# Reading an antibody Fv interface against a bacterial transposase

The target is a bacterial transposase, or possibly one domain of it.

Target sequence: MALIVYNRENSRPQEVTYKGKRTINLDSRGTVYLSKTMSIELGILGGGRVNFAHDDETGDWYICRADNSEGFIVWKDKRCARFSAGFIVQRLMRQAKVERKSVQFMMARMPVEIGGVAYYKILLSNPILR

Starting antibody Fv, numbered sequentially along each chain: VH: QVQLVQSGAEVKKPGASVKVSCKAFGYTFTDYFMHWVRQAPGQGLEWVGWINLNNGLTKYAQKFQGRVTMTRDTSISTAYMELSRLRSDDTAVYYCARQSVFAIAGGLDVWGQGTMVTVSS VL: DIQMTQSPSSVSASVGDRVTIACRASQDIDTYFNWYQQRPGKAPQLLIYAASKLQSGVPSRFSGSGSGTDFTLTINSLQPEDFATYYCQQSIKSPVTFGGGTKLEIK

Co-folded model of the target and the binder:
Amino acid sequence: MALIVYNRENSRPQEVTYKGKRTINLDSRGTVYLSKTMSIELGILGGGRVNFAHDDETGDWYICRADNSEGFIVWKDKRCARFSAGFIVQRLMRQAKVERKSVQFMMARMPVEIGGVAYYKILLSNPILR
Amino acid sequence: QVQLVQSGAEVKKPGASVKVSCKAFGYTFTDYFMHWVRQAPGQGLEWVGWINLNNGLTKYAQKFQGRVTMTRDTSISTAYMELSRLRSDDTAVYYCARQSVFAIAGGLDVWGQGTMVTVSS
Amino acid sequence: DIQMTQSPSSVSASVGDRVTIACRASQDIDTYFNWYQQRPGKAPQLLIYAASKLQSGVPSRFSGSGSGTDFTLTINSLQPEDFATYYCQQSIKSPVTFGGGTKLEIK
């Protein structure tokens, strides 16, 4: 067995990764809640803006970071991103055939990159009812 | 009638540069990304990069970083790809191909006819 | 980078035959996957996008299936114009990558 010498360059701790679930929660008041992991991946945990995107060909819905003044304003909340998007919430809940007051969806693990922008798919086919 | 028309074939010496043009017809130019894809003789397809035709942002494959520049002139609906410090292994047909900014799950739906670039000593 | 592996590299078939072509991604790409046809001396043309959706003007004898890492292109009842090279392509992230191609030749 060979001697392995560790030094400062080869003994750094592994990168810390966020391990929580990627979720979006919608309620009948039109409020959107993104899990802490999702909020961090979008870069909006301390505030910022988001857009939704809809692919009319596939029916899929996406969320991405918005860097302009036209995005949905994310409320400053250190635990999760939270914002109001009533029209979008109604469309999402109708498409997923959810009649309850609230619903949770998982987000896709990997974003799709279009034009340098990361789009995270909302997994509407498997609603988690609470 | 939607089409992309590219500039004519080029013959270059090693170390030179080439600039290929791609003119768009029949659609709103700035609603698309323009991709550049090359194909060496008898070989497969190799992605070079894309340009957002609206804002001019670019992304290049790593092997071309520092040698390729993609630009556009929106007033004449024309995209350009310039490749510098040419080598013999840059000999290929260079294609432009569009991607809708609205088609997250879409493909490259319209291609130019291709521009042969030959690099020989 | 995501590697796209096509198989077979070539196929000989007759008019009227049914042919399948496979493509495998080195990691999960969901359905962000396209097929292209390239006839000799011509530019590629989009056949299938989003793994299974036919591009406008593509005959219904072409179909695509798969998600994740394993994808197939099926051509039912080959026609003379279908003898070409077929390329797969992932569209989930940069760099965009293509398969090595499958050449479909007349027997």

Every structure here is a computed model, and every binding outcome is a prediction drawn from those models, not a measurement.

## Trial 1: Light-chain I92Y

The binder is altered by light-chain I92Y, and its predicted grip on the target loosens. In the starting design, light-chain Ile92 in CDR-L3 rests against target Val112, while its backbone hydrogen-bonds to the backbone of target Glu113. Both partners lie in a strand.

The tyrosine variant cannot be placed reliably, so its contacts are unknown. One inference is that isoleucine's compact, branched shape fits beside this strand better than an aromatic ring does. The starting design remains the current lead.

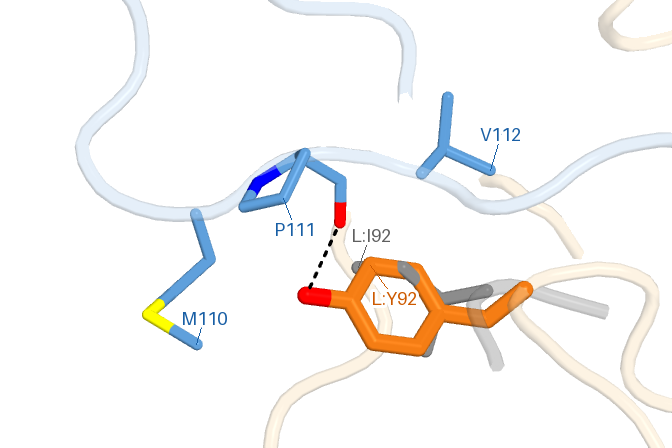
Light-chain I92Y beside target Met110, Pro111 and Val112, with the old side chain in gray, the new one in orange and target residues in blue. Each close-up shows one of several predicted models, with close polar atoms joined by dashes; the description keeps to bonds found in a majority of the models.

## Trial 2: Light-chain D30W

Following light-chain D30W, the complex is predicted to be less stable. Light-chain Asp30, in CDR-L1, forms a salt bridge with target Lys121. Tryptophan replaces that small, negative side chain with a large, neutral ring system. The model settles on no dependable arrangement, so lost charge and added bulk are both possible causes. The edit is dropped.

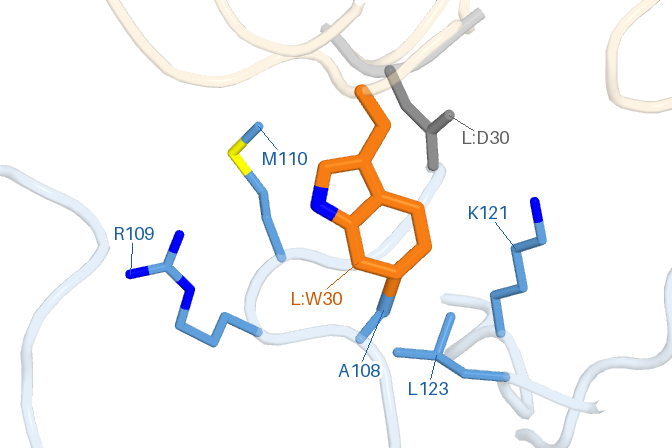
Light-chain D30W with target Arg109, Met110, Lys121 and nearby residues.

## Trial 3: Light-chain I92L

Light-chain I92L makes the binder a worse predicted partner for the target, and the current lead stands. Leucine matches isoleucine in size and is similarly hydrophobic, but it branches one carbon farther from the backbone. Its contacts are uncertain, yet the result suggests that sitting against target Val112 takes a particular shape as well as a nonpolar surface.

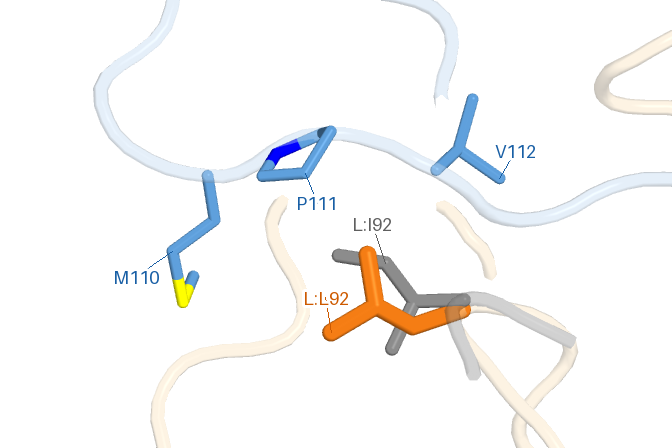
Light-chain I92L alongside target Met110, Pro111 and Val112.

## Trial 4: Light-chain D30S

The light-chain D30S change hurts computed binding. Serine is small and polar, but it has no charge to pair with target Lys121. There is no trustworthy model of the new contacts. Still, a small replacement now fares worse just as a large one does, which points to the lost salt bridge as the shared cause. Light-chain Asp30 stays.

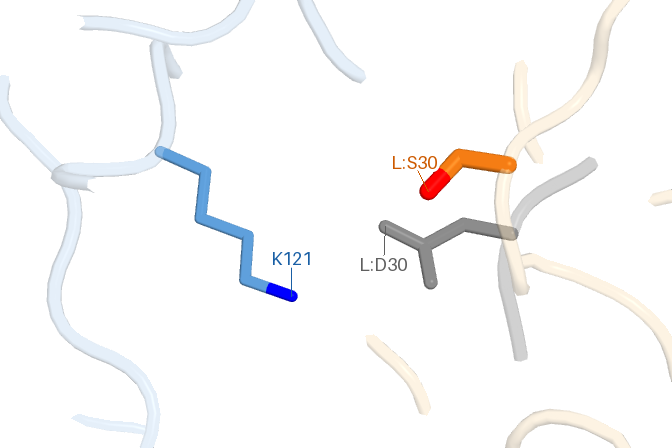
Light-chain D30S with target Lys121.

## Trial 5: Light-chain I92W

In the predictions, light-chain I92W appears to compromise binding, and it is set aside. Tryptophan offers more nonpolar surface than the isoleucine that meets target Val112, but this variant finds no well-defined seat on the target. Extra surface probably counts for little if its shape disturbs the close approach needed for the backbone hydrogen bond to target Glu113.

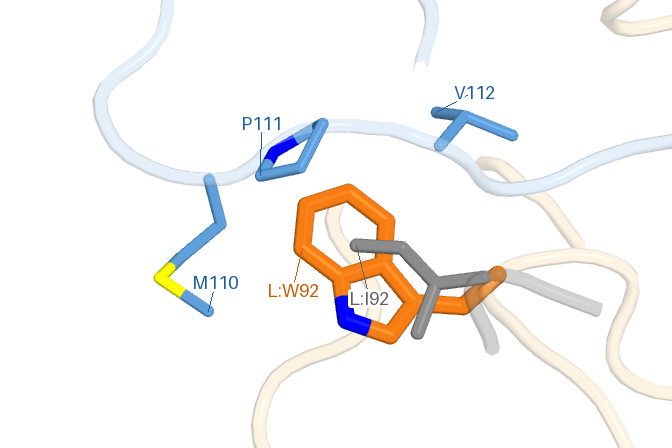
Light-chain I92W near target Met110, Pro111 and Val112.

## Trial 6: Heavy-chain W50Y

The heavy-chain W50Y variant is expected to be less able to bind the target. Heavy-chain Trp50, in CDR-H2, lies against target Gly115 and Gly116 in a loop. Glycines have no side chains, so a broad, flat ring can rest directly on their backbone. Tyrosine's smaller ring may cover this patch less well, although its placement is unresolved. The current lead keeps tryptophan.

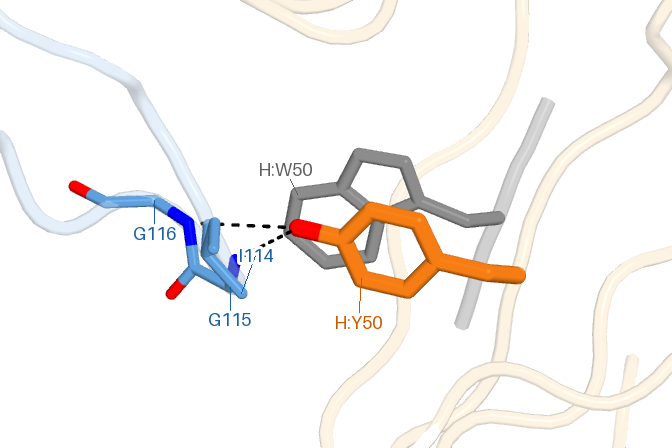
Heavy-chain W50Y with target Ile114, Gly115 and Gly116.

## Trial 7: Heavy-chain I104M

The binder is altered by heavy-chain I104M, which loosens its modelled hold on the target. Heavy-chain Ile104, in CDR-H3, nestles among target Tyr62, Val112, Ile114 and Tyr119, a largely hydrophobic patch built from strand residues. Methionine is also nonpolar, but it is longer, unbranched and more flexible. With no reliable structure of the variant, a poorer fit is only an inference. The edit is not kept.

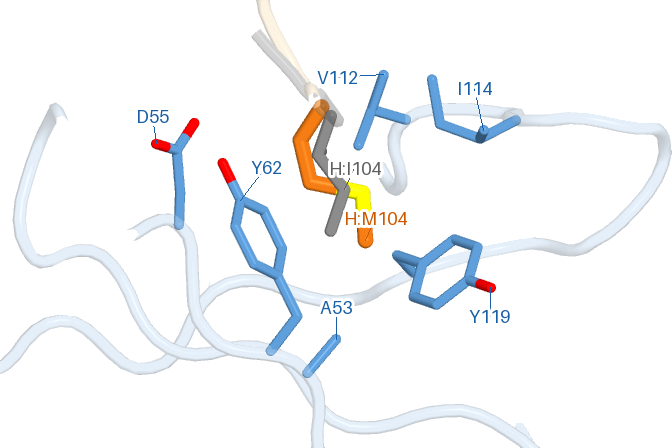
Heavy-chain I104M among target residues including Tyr62, Val112, Ile114 and Tyr119.

## Trial 8: Light-chain D30N

Following light-chain D30N, the computed complex is less stable, so the current lead is unchanged. Asparagine has nearly the shape of aspartate and can form hydrogen bonds, but it is neutral. Although the variant's own binding geometry is uncertain, this close comparison strengthens the inference that target Lys121 favors a negative partner.

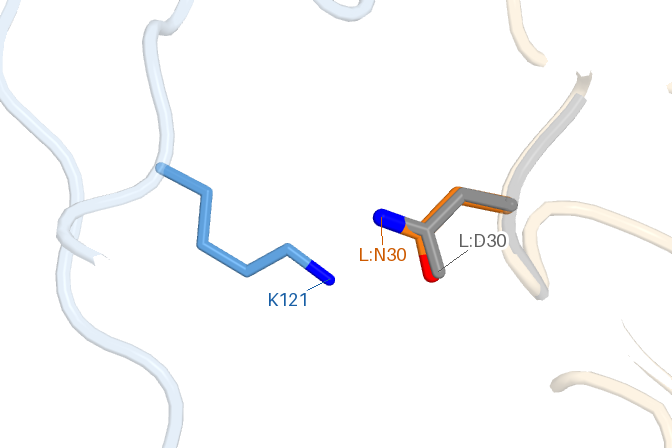
Light-chain D30N, laid onto the earlier design's pose, with target Lys121.

## Trial 9: Light-chain I92N

Light-chain I92N is predicted to make the Fv bind worse. Asparagine could in principle keep the backbone hydrogen bond to target Glu113, but it would offer a polar amide to nonpolar target Val112. The model cannot say where it ends up. Aromatic, polar and differently branched replacements all fall short, suggesting that both shape and hydrophobicity matter here. Light-chain Ile92 is retained.

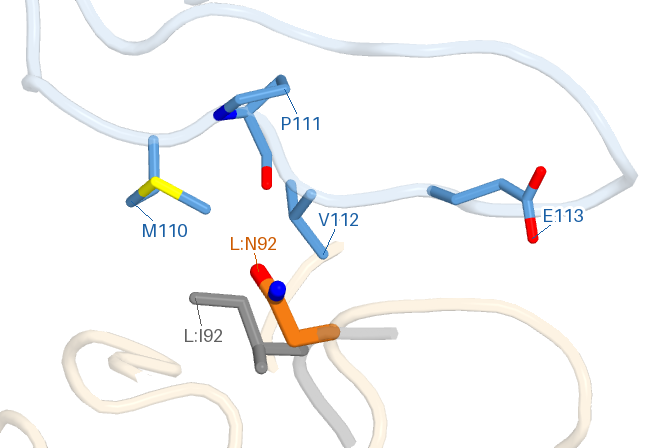
Light-chain I92N beside target Met110, Pro111, Val112 and Glu113.

## Trial 10: Heavy-chain I104L

The heavy-chain I104L change hurts predicted binding and is discarded. Leucine preserves the volume of the isoleucine that sits among target Tyr62, Val112, Ile114 and Tyr119, yet no convincing bound arrangement emerges. Taken with methionine, this suggests that the patch distinguishes between nonpolar shapes. An edit that is conservative chemically need not be conservative geometrically.

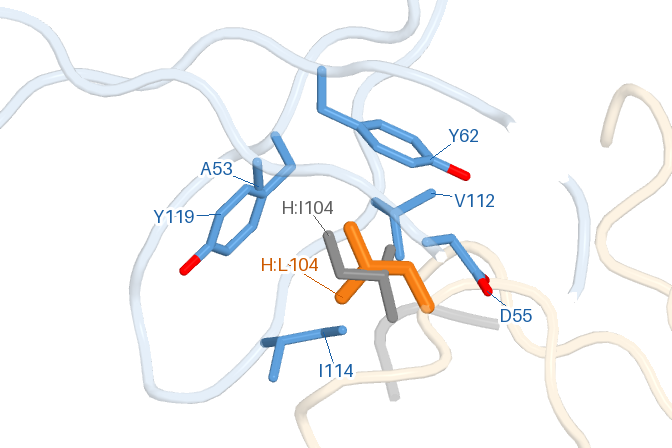
Heavy-chain I104L with target Tyr62, Val112, Ile114, Tyr119 and their neighbors.

## Trial 11: Heavy-chain A105H

By the calculations, heavy-chain A105H appears to be roughly neutral. Heavy-chain Ala105, in CDR-H3, hydrogen-bonds through its backbone to target Asp55, whereas histidine makes no lasting contact. Heavy-chain Ile104 also loses touch with target Tyr119, and light-chain Asp28 loses its salt bridge to target Arg109.

These losses do not explain the level outcome, though they suggest that some modelled contacts are dispensable. The edit is not carried forward.

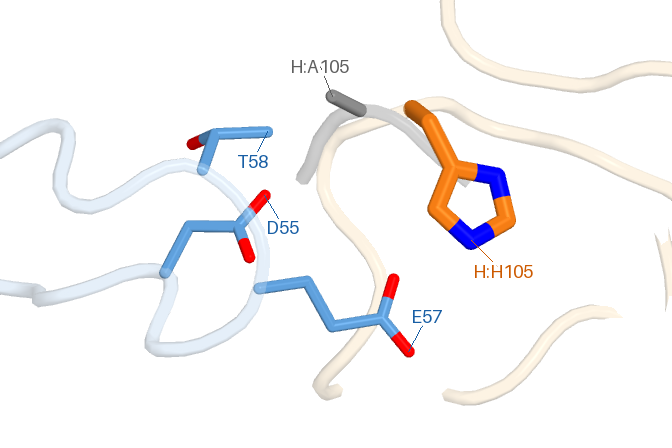
Heavy-chain A105H near target Asp55, Glu57 and Thr58.

## Trial 12: Light-chain K53G

The light-chain K53G variant is expected to bind about as well as the current lead. Light-chain Lys53, in CDR-L2, only grazes target Thr58, and glycine makes no consistent contact. The hydrogen bond from light-chain Tyr49, a framework residue, to target Glu57 also disappears. These contacts with the target loop seem to contribute little in this design, and the current lead stays as it is.

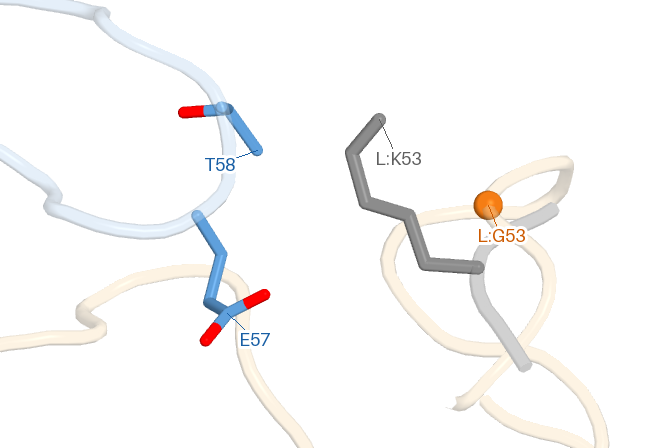
Light-chain K53G with target Glu57 and Thr58.

## Trial 13: Heavy-chain A103K

The binder is altered by heavy-chain A103K, and its predicted grip tightens. Heavy-chain Ala103, in CDR-H3, has no persistent contact with the target. Lysine reaches target Glu57 and forms a salt bridge. Its long, flexible side chain and positive tip suit an acidic loop residue, and the new pairing probably accounts for the gain. This variant becomes the current lead.

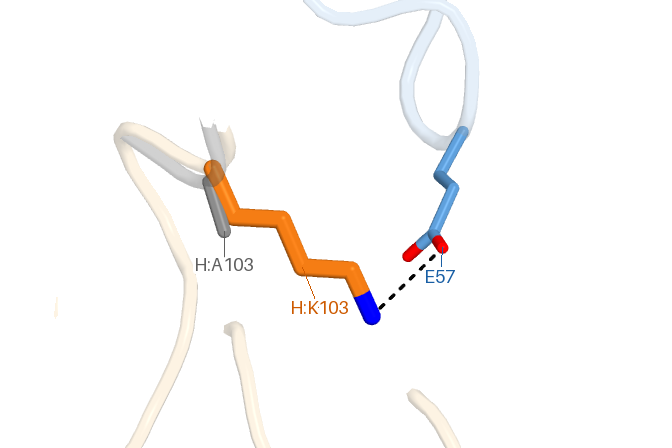
Heavy-chain A103K with target Glu57.

## Trial 14: Heavy-chain N54K

Following heavy-chain N54K, the complex is predicted to be more stable. Neither asparagine nor lysine at this CDR-H2 position touches the target consistently, so direct contacts do not explain the result. A longer-range electrostatic effect or a change in the loop's conformation is possible, but neither is demonstrated. The current lead now carries heavy-chain N54K+A103K.

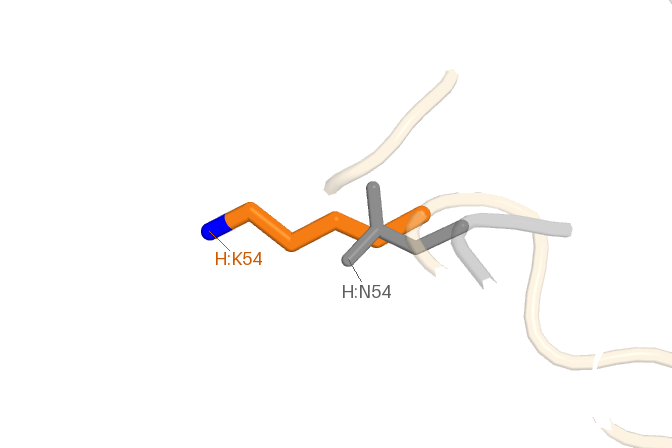
Heavy-chain N54K, with no target residue close enough to be drawn.

## Trial 15: Heavy-chain I104R

Heavy-chain I104R makes predicted binding far worse. Arginine brings a long, charged side chain to the position where isoleucine meets the hydrophobic patch around target Tyr62 and Val112. The variant has no dependable placement. A plausible reading is that it suffers the shape mismatch inferred for methionine and leucine, plus the cost of taking a charge out of water. The current lead keeps heavy-chain Ile104.

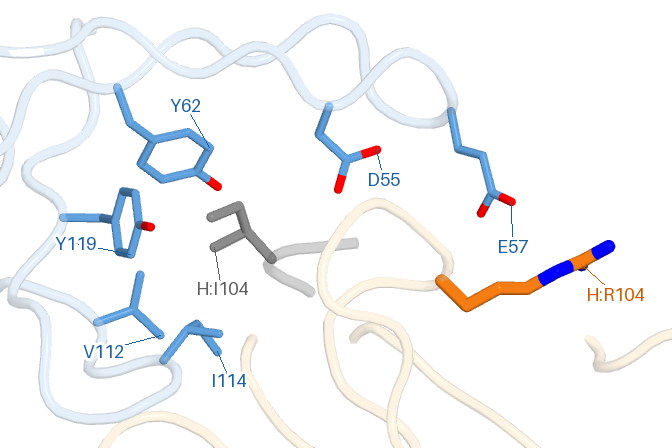
Heavy-chain I104R, laid onto the earlier design's pose, with target Asp55, Glu57, Tyr62, Val112, Ile114 and Tyr119.

## Trial 16: Light-chain S94G

The light-chain S94G change is about neutral for computed binding. Light-chain Ser94, in CDR-L3, hydrogen-bonds to target Glu113 through both its backbone and its side chain. Glycine merely brushes that residue, while light-chain Lys93 comes to rest against it. The new contact may offset the loss, or the hydrogen bonds may be worth little because water can replace them. The edit is not adopted.

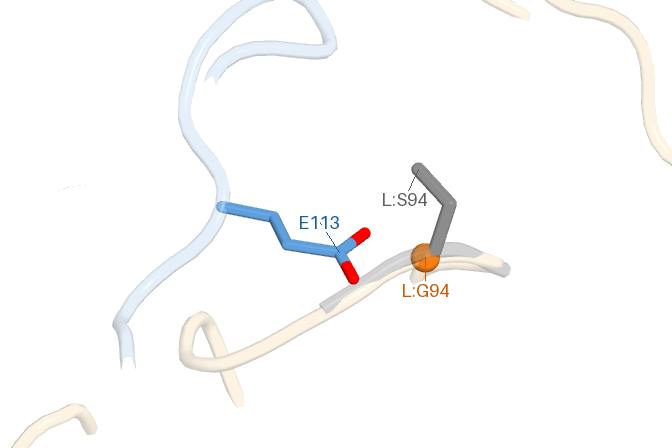
Light-chain S94G beside target Glu113.

## Trial 17: Heavy-chain F33V

In the models, heavy-chain F33V appears to boost binding greatly. Heavy-chain Phe33, in CDR-H1, lies against target Ile114 and Gly115. The smaller valine keeps only the glycine contact, but other residues engage. Heavy-chain Asn52 hydrogen-bonds to the backbone of target Gly115, heavy-chain Val101 meets target Ile114, and light-chain Tyr32 regains the packing against target Tyr62 seen in the starting design.

The phenylalanine ring may hold the surfaces apart, so that trimming it lets them settle together. The edit joins the current lead.

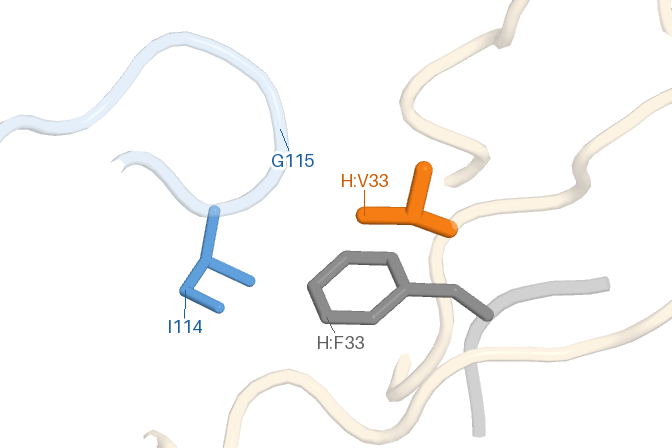
Heavy-chain F33V with target Ile114 and Gly115.

## The final design

The best design in the series carries heavy-chain F33V+N54K+A103K with an unchanged light chain. It is predicted to bind far better than the starting design, though confidence in its modelled interface is moderate.

Final sequence: VH: QVQLVQSGAEVKKPGASVKVSCKAFGYTFTDYVMHWVRQAPGQGLEWVGWINLKNGLTKYAQKFQGRVTMTRDTSISTAYMELSRLRSDDTAVYYCARQSVFKIAGGLDVWGQGTMVTVSS VL: DIQMTQSPSSVSASVGDRVTIACRASQDIDTYFNWYQQRPGKAPQLLIYAASKLQSGVPSRFSGSGSGTDFTLTINSLQPEDFATYYCQQSIKSPVTFGGGTKLEIK

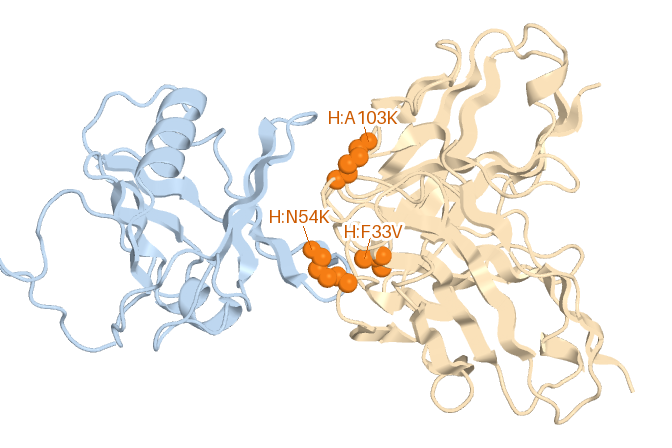
The whole final complex, with the target in pale blue, the binder in pale orange and the side chains that differ from the start as orange spheres.

## What this target wants from a binder

The predictions favor closely fitted nonpolar side chains on the target's strands. Heavy-chain Ile104 meets target Tyr62, Val112 and Tyr119 in the final model. Light-chain Ile92 covers target Met110 and Val112 and pairs with the backbone of target Glu113. Isoleucine outperforms every alternative tried at both positions. Light-chain Tyr32 and heavy-chain Gln99 and Val101 add to this packing, although no trial tests them.

At the target's Gly115 and Gly116 loop, the models prefer a broad tryptophan at heavy-chain position 50 and a compact valine at heavy-chain position 33. They also favor complementary charges, with light-chain Asp30 opposite target Lys121 and heavy-chain Lys103 opposite target Glu57. Heavy-chain Lys54 is favored too, for reasons the contacts leave open. The edits tried at heavy-chain position 105 and light-chain positions 53 and 94 make little predicted difference.

The predictions argue against neutralizing light-chain Asp30, shrinking heavy-chain Trp50 to tyrosine, keeping a bulky phenylalanine at heavy-chain position 33, or exchanging either key isoleucine, even for leucine. They argue most strongly against placing a charged arginine on the hydrophobic patch served by heavy-chain Ile104.